# Fitting a helical minibinder to Internal head protein

The binder covers a long, mostly helical surface of Internal head protein, where leucines, isoleucines, alanines and other nonpolar residues lie among charged side chains.

Target sequence: MKTFKEFAAKTTITESSHGMEVKLGMALAEAERLFSRIKELAAAVDPSSFKGDQTKVKALLALCSDAGEIAKNGSKMKKRLEDLK

The binder has 67 residues and meets this surface with two helices.

Starting sequence: LRRRRRIIVRNAASMRRTLKRMRRRIAAIFAGSEDDPDGRRLAREFYRLLDELDDVLDFIQSLAEDD

The two are predicted to dock like this:
């Protein structure tokens, strides 16, 4: 069972439009926390352990690029939620 | 209101596609790491975080699609 599902299950919020905004905000905050942890983990990868394997070097660069894209999309979604208010 | 929720759902869907690519990148990065317990631990944590994020995004999509 995923940690977020436990988090969501503990949240007793009404199904009104206001309650949905609160749930979306909480989910977006959790997503942002996960983005940060993923970025930290990617930064912890030591490319010297690749021993010159270009496939791994390219994969790491692509992973870091993808992590940036995720963070950018997360900020976009958060901004859209703020616009709902 | 419905238009703004559709944008959120669309962004979440795009992010989930990116997570699939990231899973492939991680597999490539840690390929052949059977003898590297630190590498195996790092790969597991990556997959764990990606799974958690995918669940959060799925929740966001489900919530926004329920009028």
């Amino acid at each position: 069972m995923k940690t977020f599902k436990e988090f969501a299950a503990k949240t007793t919020i009404t199904e009104s439009s206001h309650g949905m905004e609160v749930k979306l905000g909480m989910a977006l905050a959790e997503a942002e926390r996960l983005f940060s942890r993923i970025k930290e983990l990617a930064a912890a990868v030591d490319p010297s352990s690749f021993k010159g394997d270009q496939t791994k070097v390219k994969a790491l660069l692509a992973l870091c690029s993808d992590a940036g894209e995720i963070a950018k999309n997360g900020s976009k979604m958060k901004k859209r939620l703020e616009d709902l208010k | 209101l419905r238009r703004r929720r559709r944008i959120i759902v669309r962004n979440a869907a795009s992010m989930r596609r990116t997570l699939k690519r990231m899973r492939r990148r991680i597999a490539a990065i840690f390929a052949g790491s059977e003898d590297d317990p630190d590498g195996r631990r790092l790969a597991r944590e990556f997959y764990r975080l990606l799974d958690e994020l995918d669940d959060v995004l799925d929740f966001i999509q489900s919530l926004a699609e329920d009028d």

All structures and outcomes here are computed rather than measured, so real binding may differ. Each step makes two swaps in the current lead, the best design so far, which at first is the starting sequence.

## Step 1: N11L and M15R

Problem: Should the N11L, M15R variant bind worse than the current lead?

Solution: No, it is predicted to bind about the same, and the lead stays. In helix 1, binder Leu11 keeps target Met77 but loses Lys76. Binder Arg15 gives up packing on target Phe35, Asn73 and Met77 for a salt bridge to Glu32 and a hydrogen bond to Ile70's backbone, possibly an even trade.

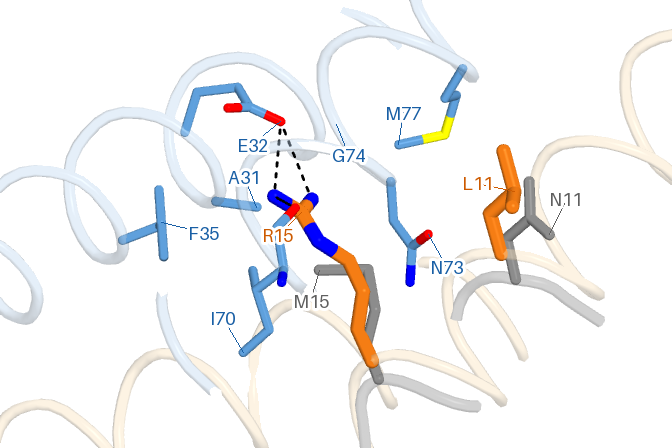
M15R and N11L near target Glu32, Phe35, Ile70 and Met77, with old side chains gray, new ones orange and target residues blue. Here and below, any dashes link polar atoms that lie close in one sampled model; the text counts only contacts that most of the models share.

## Step 2: R5L and L63Y

Problem: How should R5L with L63Y rank against the current lead?

Solution: Level in predicted binding, so neither is kept. Binder Leu5 touches target Met20 as the arginine does. In helix 2, binder Tyr63 still covers target Met20, Lys23 and Leu24, and its added hydrogen bond to Glu15 brings no evident benefit.

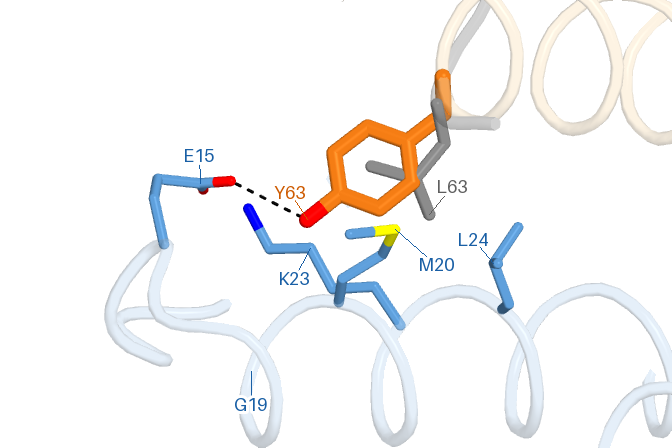
L63Y beside target Glu15, Met20, Lys23 and Leu24.

## Step 3: T18R and K20E

Problem: Do T18R and K20E loosen the binder's hold?

Solution: No, the modelled hold is about unchanged, and the lead stands. Binder Arg18 exchanges threonine's hydrogen bond to target Glu69 for a salt bridge to Asp66, which may compensate. Binder position 20 makes no lasting contact either way.

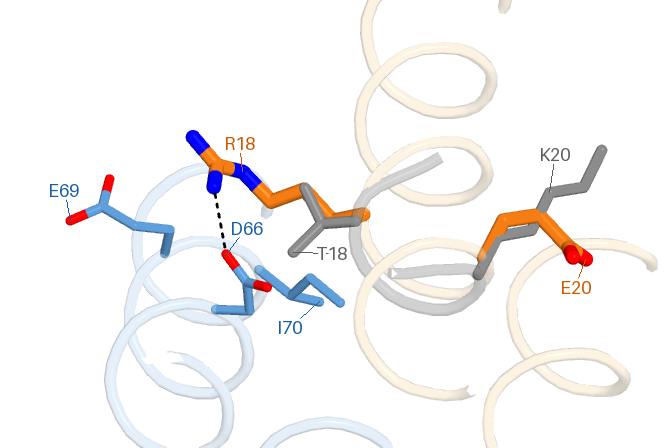
T18R and K20E with target Asp66, Glu69 and Ile70.

## Step 4: I8M and F59M

Problem: Would I8M and F59M hurt the binder's grip?

Solution: No, binding is expected to hold steady, and neither is adopted. Binder Met8 keeps target Arg80 and trades Met77 for Leu24. Binder Met59 only grazes target Ala27, losing the ring's contacts with Phe4 and Ala8. The contacts leave it unclear why that loss is tolerated.

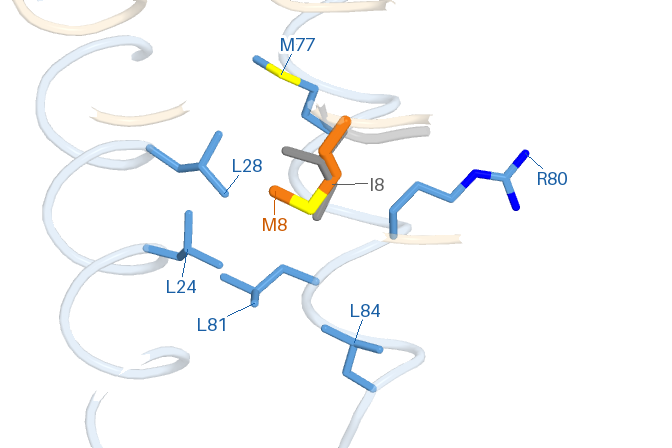
I8M among target Leu24, Met77 and Arg80.

## Step 5: M15L and I29W

Problem: Are M15L and I29W likely to harm binding?

Solution: Yes, they are predicted to, and both are dropped. Binder Leu15 loses methionine's contacts with target Phe35 and Met77. Late in helix 1, binder Trp29 gains target Lys56 but leaves Ala59 and Leu60. Either loss of nonpolar packing could be responsible.

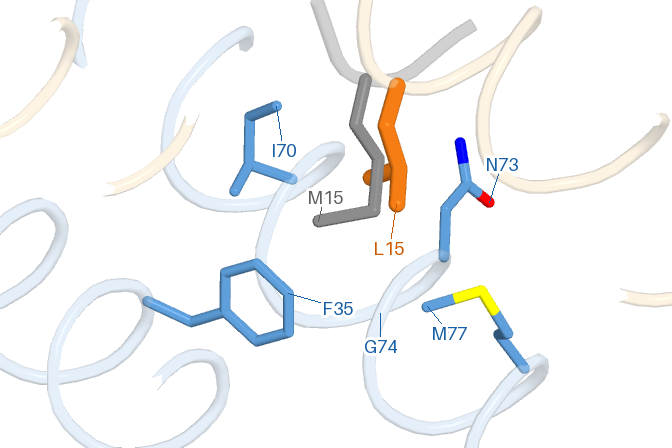
M15L near target Phe35, Ile70, Asn73 and Met77.

## Step 6: S14A and L63M

Problem: Should the S14A, L63M variant bind less well than the current lead?

Solution: No, computed binding is similar, so the lead remains. Binder position 14 only brushes target Asn73 as serine or alanine. Binder Met63, nonpolar like leucine, covers the same target Met20, Lys23 and Leu24.

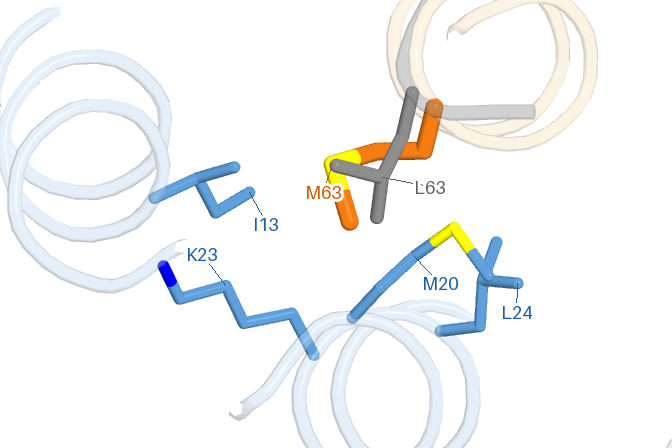
L63M against target Met20, Lys23 and Leu24.

## Step 7: L19A and A28V

Problem: Where should L19A with A28V rank against the current lead?

Solution: Above it in predicted binding, making this the new lead. Binder Ala28 hardly reaches the target, whereas Val28 rests on target Thr55 and Ala59. Binder Ala19 gives up most of leucine's contact with target Ile70. Valine's extra methyl groups plausibly fill spare room, though neither swap is tested alone.

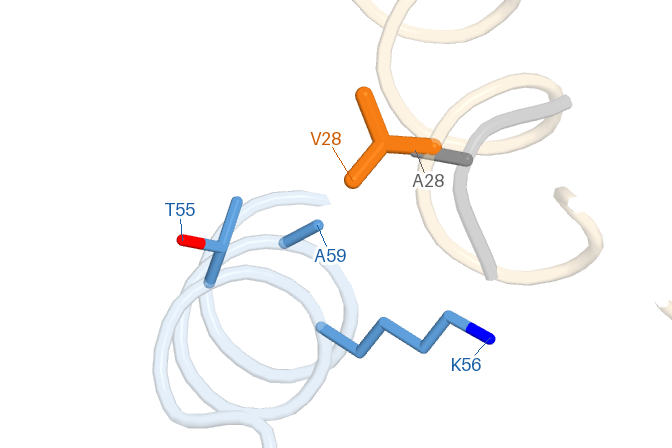
A28V beside target Thr55, Lys56 and Ala59.

## Step 8: E45Q and D55E

Problem: Do E45Q and D55E reduce the binder's hold?

Solution: No, the predicted hold is much the same, and neither is retained. In helix 2, binder Gln45 lies against target Leu41 as glutamate does, a contact that needs no charge. Binder Glu55 touches target Phe4 more lightly than aspartate does.

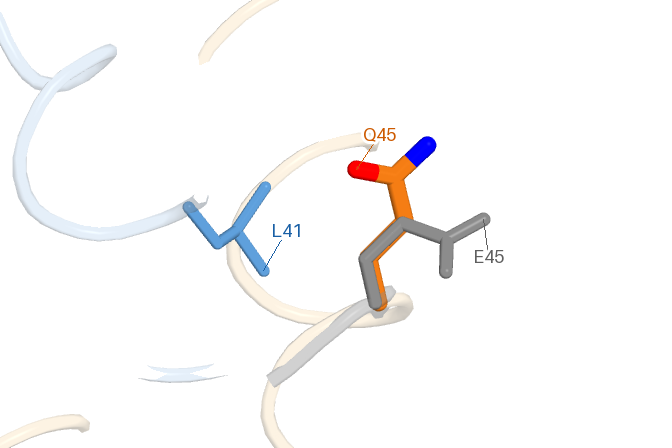
E45Q next to target Leu41.

## Step 9: I7E and L53A

Problem: Would I7E and L53A weaken the grip?

Solution: No, modelled binding holds steady, leaving the lead in place. Binder Glu7 loses target Met77, Leu81 and Leu84 but forms a salt bridge with Arg80, perhaps offsetting the loss. Binder Ala53 keeps target Phe35 and trades Ala31 for Leu34.

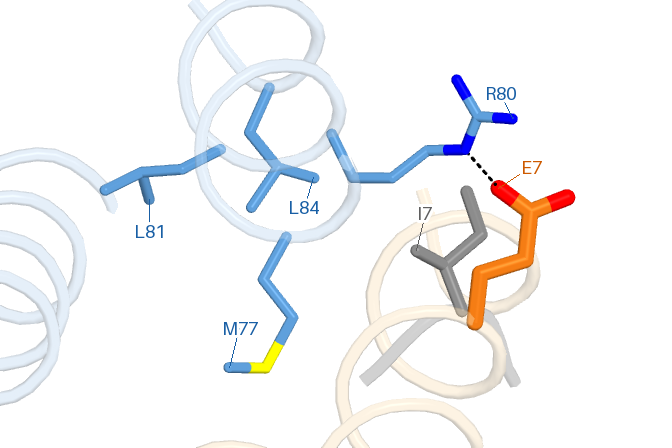
I7E among target Met77, Arg80, Leu81 and Leu84.

## Step 10: L42N and F46Y

Problem: Is L42N with F46Y likely to be harmful?

Solution: Yes, predicted binding falls, and the pair is discarded. Binder Asn42 loses leucine's contact with target Leu41. Binder Tyr46 hydrogen-bonds to the backbone of target Leu41 and Ala42 but no longer packs against Ala42 or Val45. This nonpolar patch seems a poor home for polar groups.

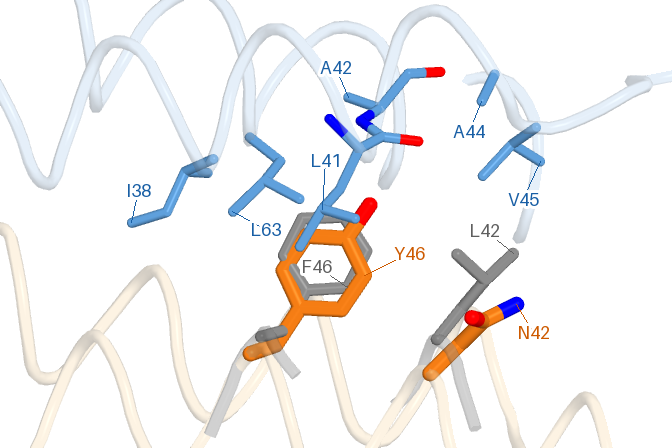
F46Y and L42N near target Leu41, Ala42 and Val45.

## Step 11: I7E and I29W

Problem: Should the I7E, I29W variant bind worse than the current lead?

Solution: Yes, far worse by prediction, so it is set aside. Binder Glu7 again trades packing for a salt bridge to target Arg80. Binder Trp29 keeps target Phe50 and reaches Val45, but loses Ala59, Leu60 and Leu63. Since I7E is tolerated in step 9, suspicion falls on tryptophan's bulk.

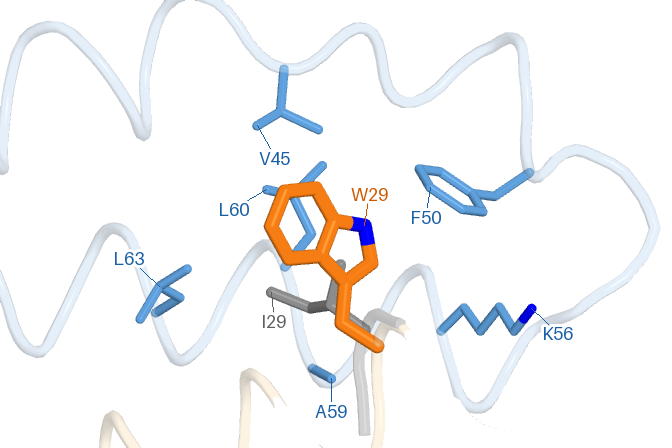
I29W with target Val45, Phe50, Ala59, Leu60 and Leu63.

## Step 12: I29L and F59S

Problem: How should I29L with F59S rank against the current lead?

Solution: Far below it in computed binding, and neither is kept. Binder Leu29 trades target Leu63 for Lys56. Small, polar Ser59 on the binder loses the ring's packing on target Phe4, Phe7, Thr11, Lys23 and Ala27. Uncovering that patch is a likely cost, though leucine's different branching may contribute.

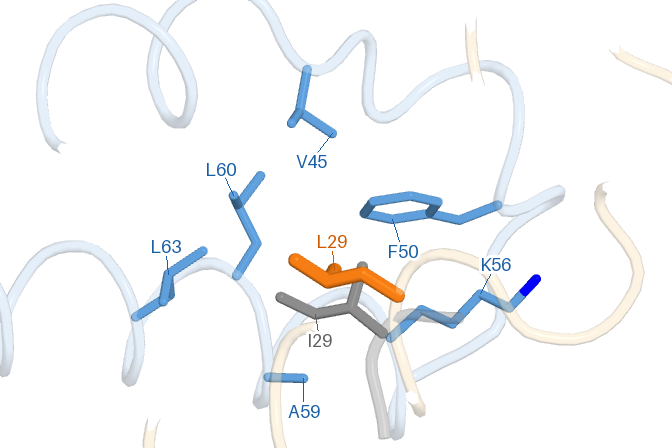
I29L near target Phe50, Lys56, Leu60 and Leu63.

## Step 13: I29W and L42I

Problem: Do I29W and L42I loosen the hold?

Solution: Yes, the expected hold is reduced, and the lead stays. Binder Ile42 keeps target Leu41 and adds Val45. Binder Trp29 also reaches target Val45 but loses Ala59 and Leu63. Tryptophan has now fared poorly with three different partners, suggesting that it fits this pocket badly.

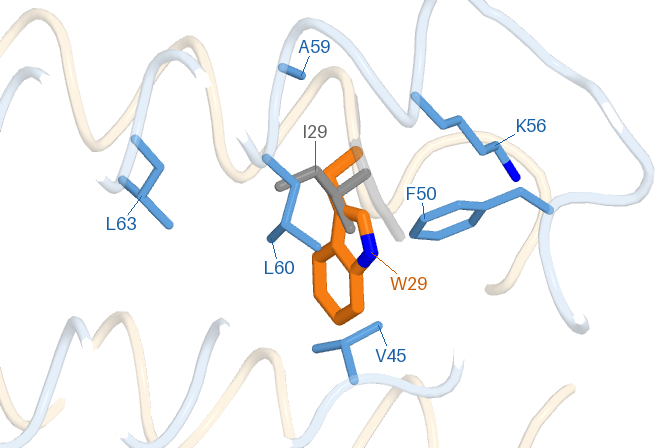
I29W among target Val45, Phe50, Ala59 and Leu60.

## Step 14: N11D and R25W

Problem: Would N11D and R25W hurt the grip?

Solution: Yes, predicted binding weakens, so both are dropped. Binder Asp11 gains a salt bridge to target Arg80, but binder Arg10 now sits near that same positive charge. Binder Trp25 replaces arginine's salt bridge to target Asp66 with a hydrogen bond. Repulsion or the lost charge pair could explain the decline.

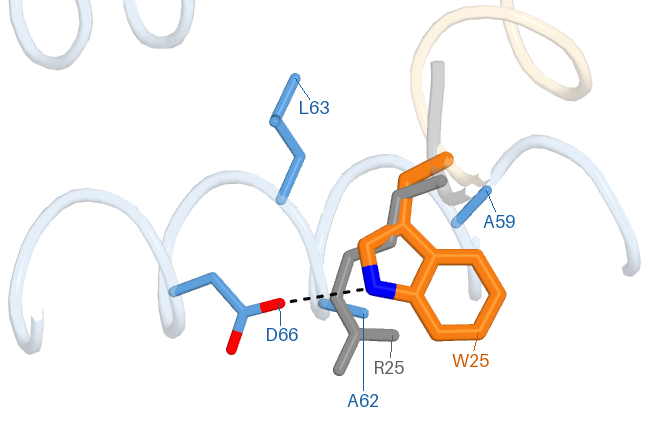
R25W beside target Ala59, Ala62, Leu63 and Asp66.

## Step 15: R4D and L63Y

Problem: Are R4D and L63Y likely to do harm?

Solution: Yes, modelled binding is weaker, and the lead stands. Binder position 4 shifts from target Leu81 to Leu84, and binder Ile7 and Ile8 also lose Leu81. Binder Tyr63 hydrogen-bonds to target Lys23 but leaves Leu24. With L63Y tolerated in step 2, disturbed packing early in helix 1 seems the likelier cause.

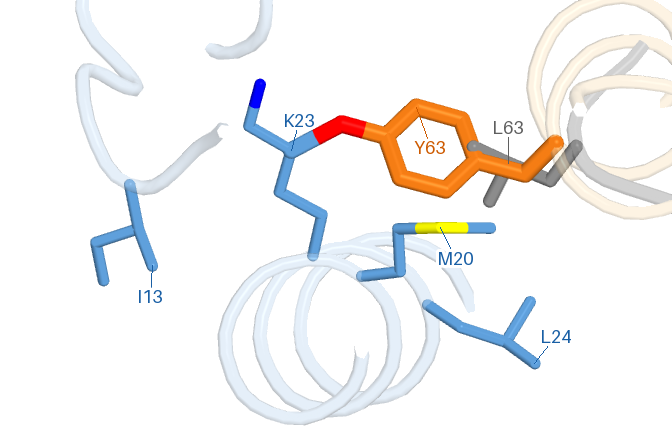
L63Y near target Met20, Lys23 and Leu24.

## Step 16: I29V and L49A

Problem: Should the I29V, L49A variant bind worse than the current lead?

Solution: No, it is predicted to bind better and becomes the lead. Binder Val29 keeps target Phe50, Ala59 and Leu60 while releasing Leu63. Binder Ala49 merely skims target Arg37 and Ile38, where leucine packs. Elsewhere, binder Met15 regains target Met77, and binder Thr18 its hydrogen bond to target Glu69. Smaller side chains may let the helices settle, but the local contacts alone do not explain the gain.

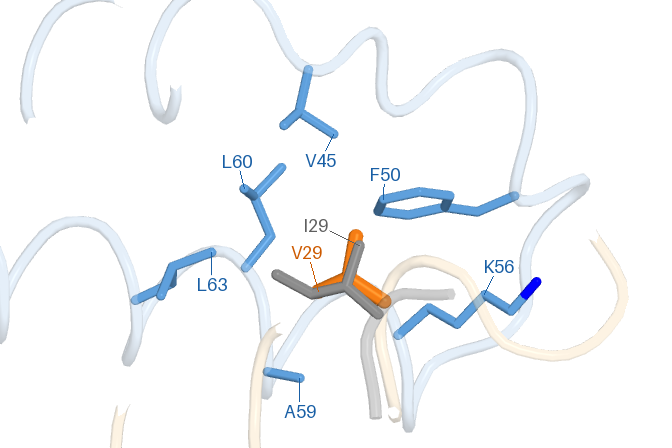
I29V with target Phe50, Ala59, Leu60 and Leu63.

## Step 17: T18R and I60M

Problem: Where should T18R with I60M rank against the current lead?

Solution: Far below it in predicted binding, so neither is adopted. Binder Arg18 trades the hydrogen bond to target Glu69 for a salt bridge to Asp66, and nearby binder Met15 loses target Phe35 and Gly74. Binder Met60 leaves target Ala27 for Leu28 and Met77. T18R is tolerated in step 3, so the cost may depend on its partner or on the changed lead.

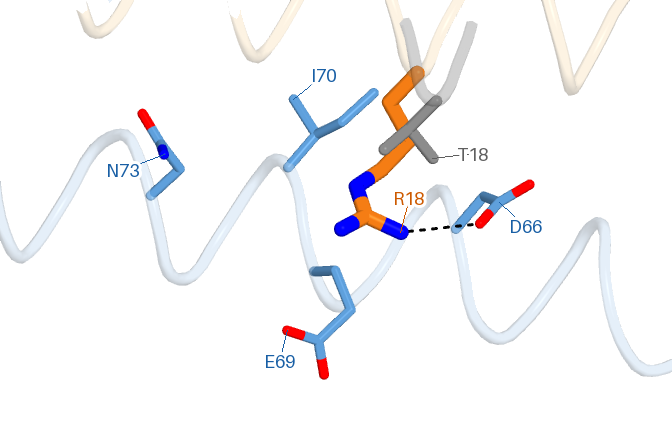
T18R beside target Asp66, Glu69 and Ile70.

## Step 18: R4A and T18R

Problem: Do R4A and T18R reduce the binder's hold?

Solution: Yes, the computed hold drops sharply, and both are discarded. Binder Arg18 makes the same exchange as before. Binder Ala4 touches target Leu84 instead of Leu81, while binder Ile7 loses target Met77 and Leu81. This echoes step 15 and suggests that a long side chain helps at position 4, though either swap could matter.

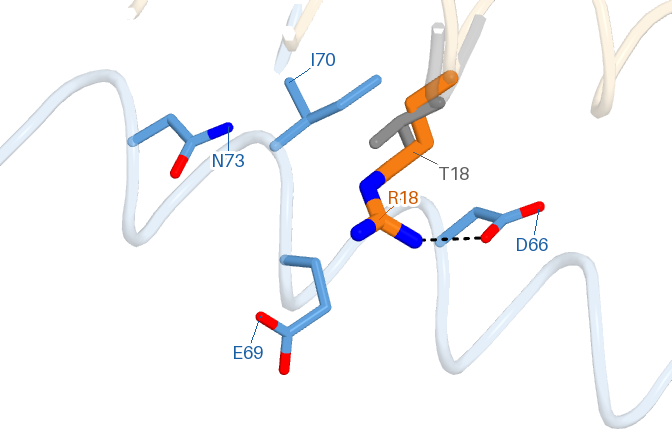
T18R among target Asp66, Glu69, Ile70 and Asn73.

## Step 19: L1N and M22Q

Problem: Would L1N and M22Q hurt the grip?

Solution: Yes, binding is expected to weaken, and the lead remains. Binder position 1 has no stable contact in either form. Binder Gln22 gains target Phe35 but loses methionine's contacts with Ile38 and Ala67. A polar amide probably suits this largely nonpolar site less well.

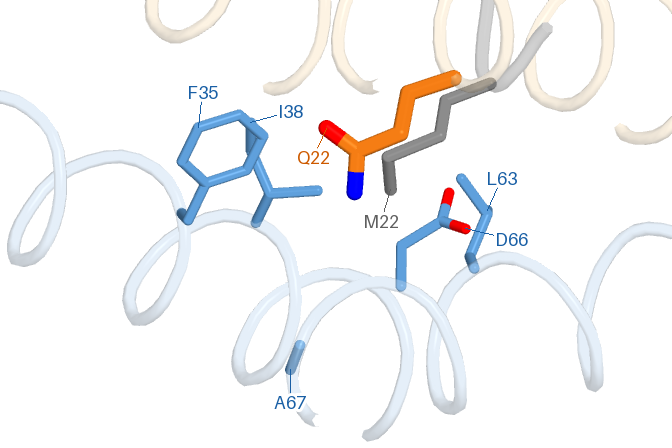
M22Q near target Phe35, Ile38, Leu63 and Ala67.

## What this target wants from a binder

The best design overall comes from step 16 and carries L19A, A28V, I29V and L49A. It is predicted to bind far better than the start, with a confidently modelled interface.

Final sequence: LRRRRRIIVRNAASMRRTAKRMRRRIAVVFAGSEDDPDGRRLAREFYRALDELDDVLDFIQSLAEDD

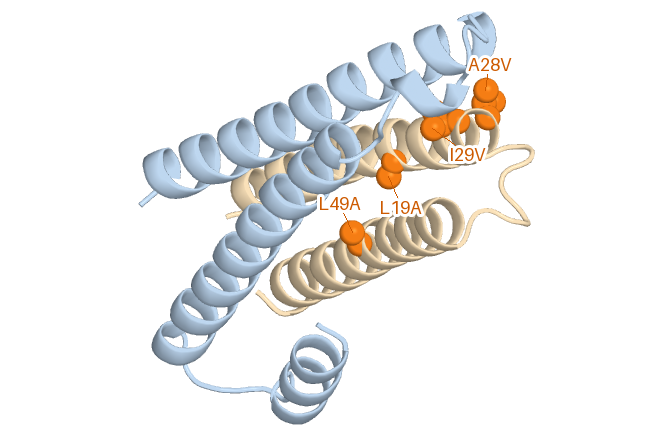
The final complex, with the target pale blue, the binder pale orange and side chains that differ from the start as orange spheres.

Because the swaps come in pairs, preferences at single positions are inferences. Along binder helix 1, the predictions favor Met15 against target Phe35, Ile70 and Met77, although arginine is tolerated there, and Met22 against target Ile38 and Ala67. Compact, branched valines suit binder positions 28 and 29, around target Phe50, Thr55, Ala59 and Leu60. Binder Thr18, Arg21 and Arg25 supply polar partners for target Asp66 and Glu69, while binder Arg4, Ile7 and Ile8 cover target Leu81.

Along binder helix 2, they favor nonpolar Leu42 and Phe46 around target Leu41, and a large nonpolar residue at binder position 59, facing target Phe4 and Ala27. Alanine suffices at binder position 49, and position 63 accepts leucine or methionine.

The predictions argue against tryptophan at binder positions 25 and 29, polar replacements at 22, 42, 46 and 59, short side chains at 4 and, in the final design, arginine at 18. Overall, they favor well-fitted nonpolar packing over added bulk or new salt bridges.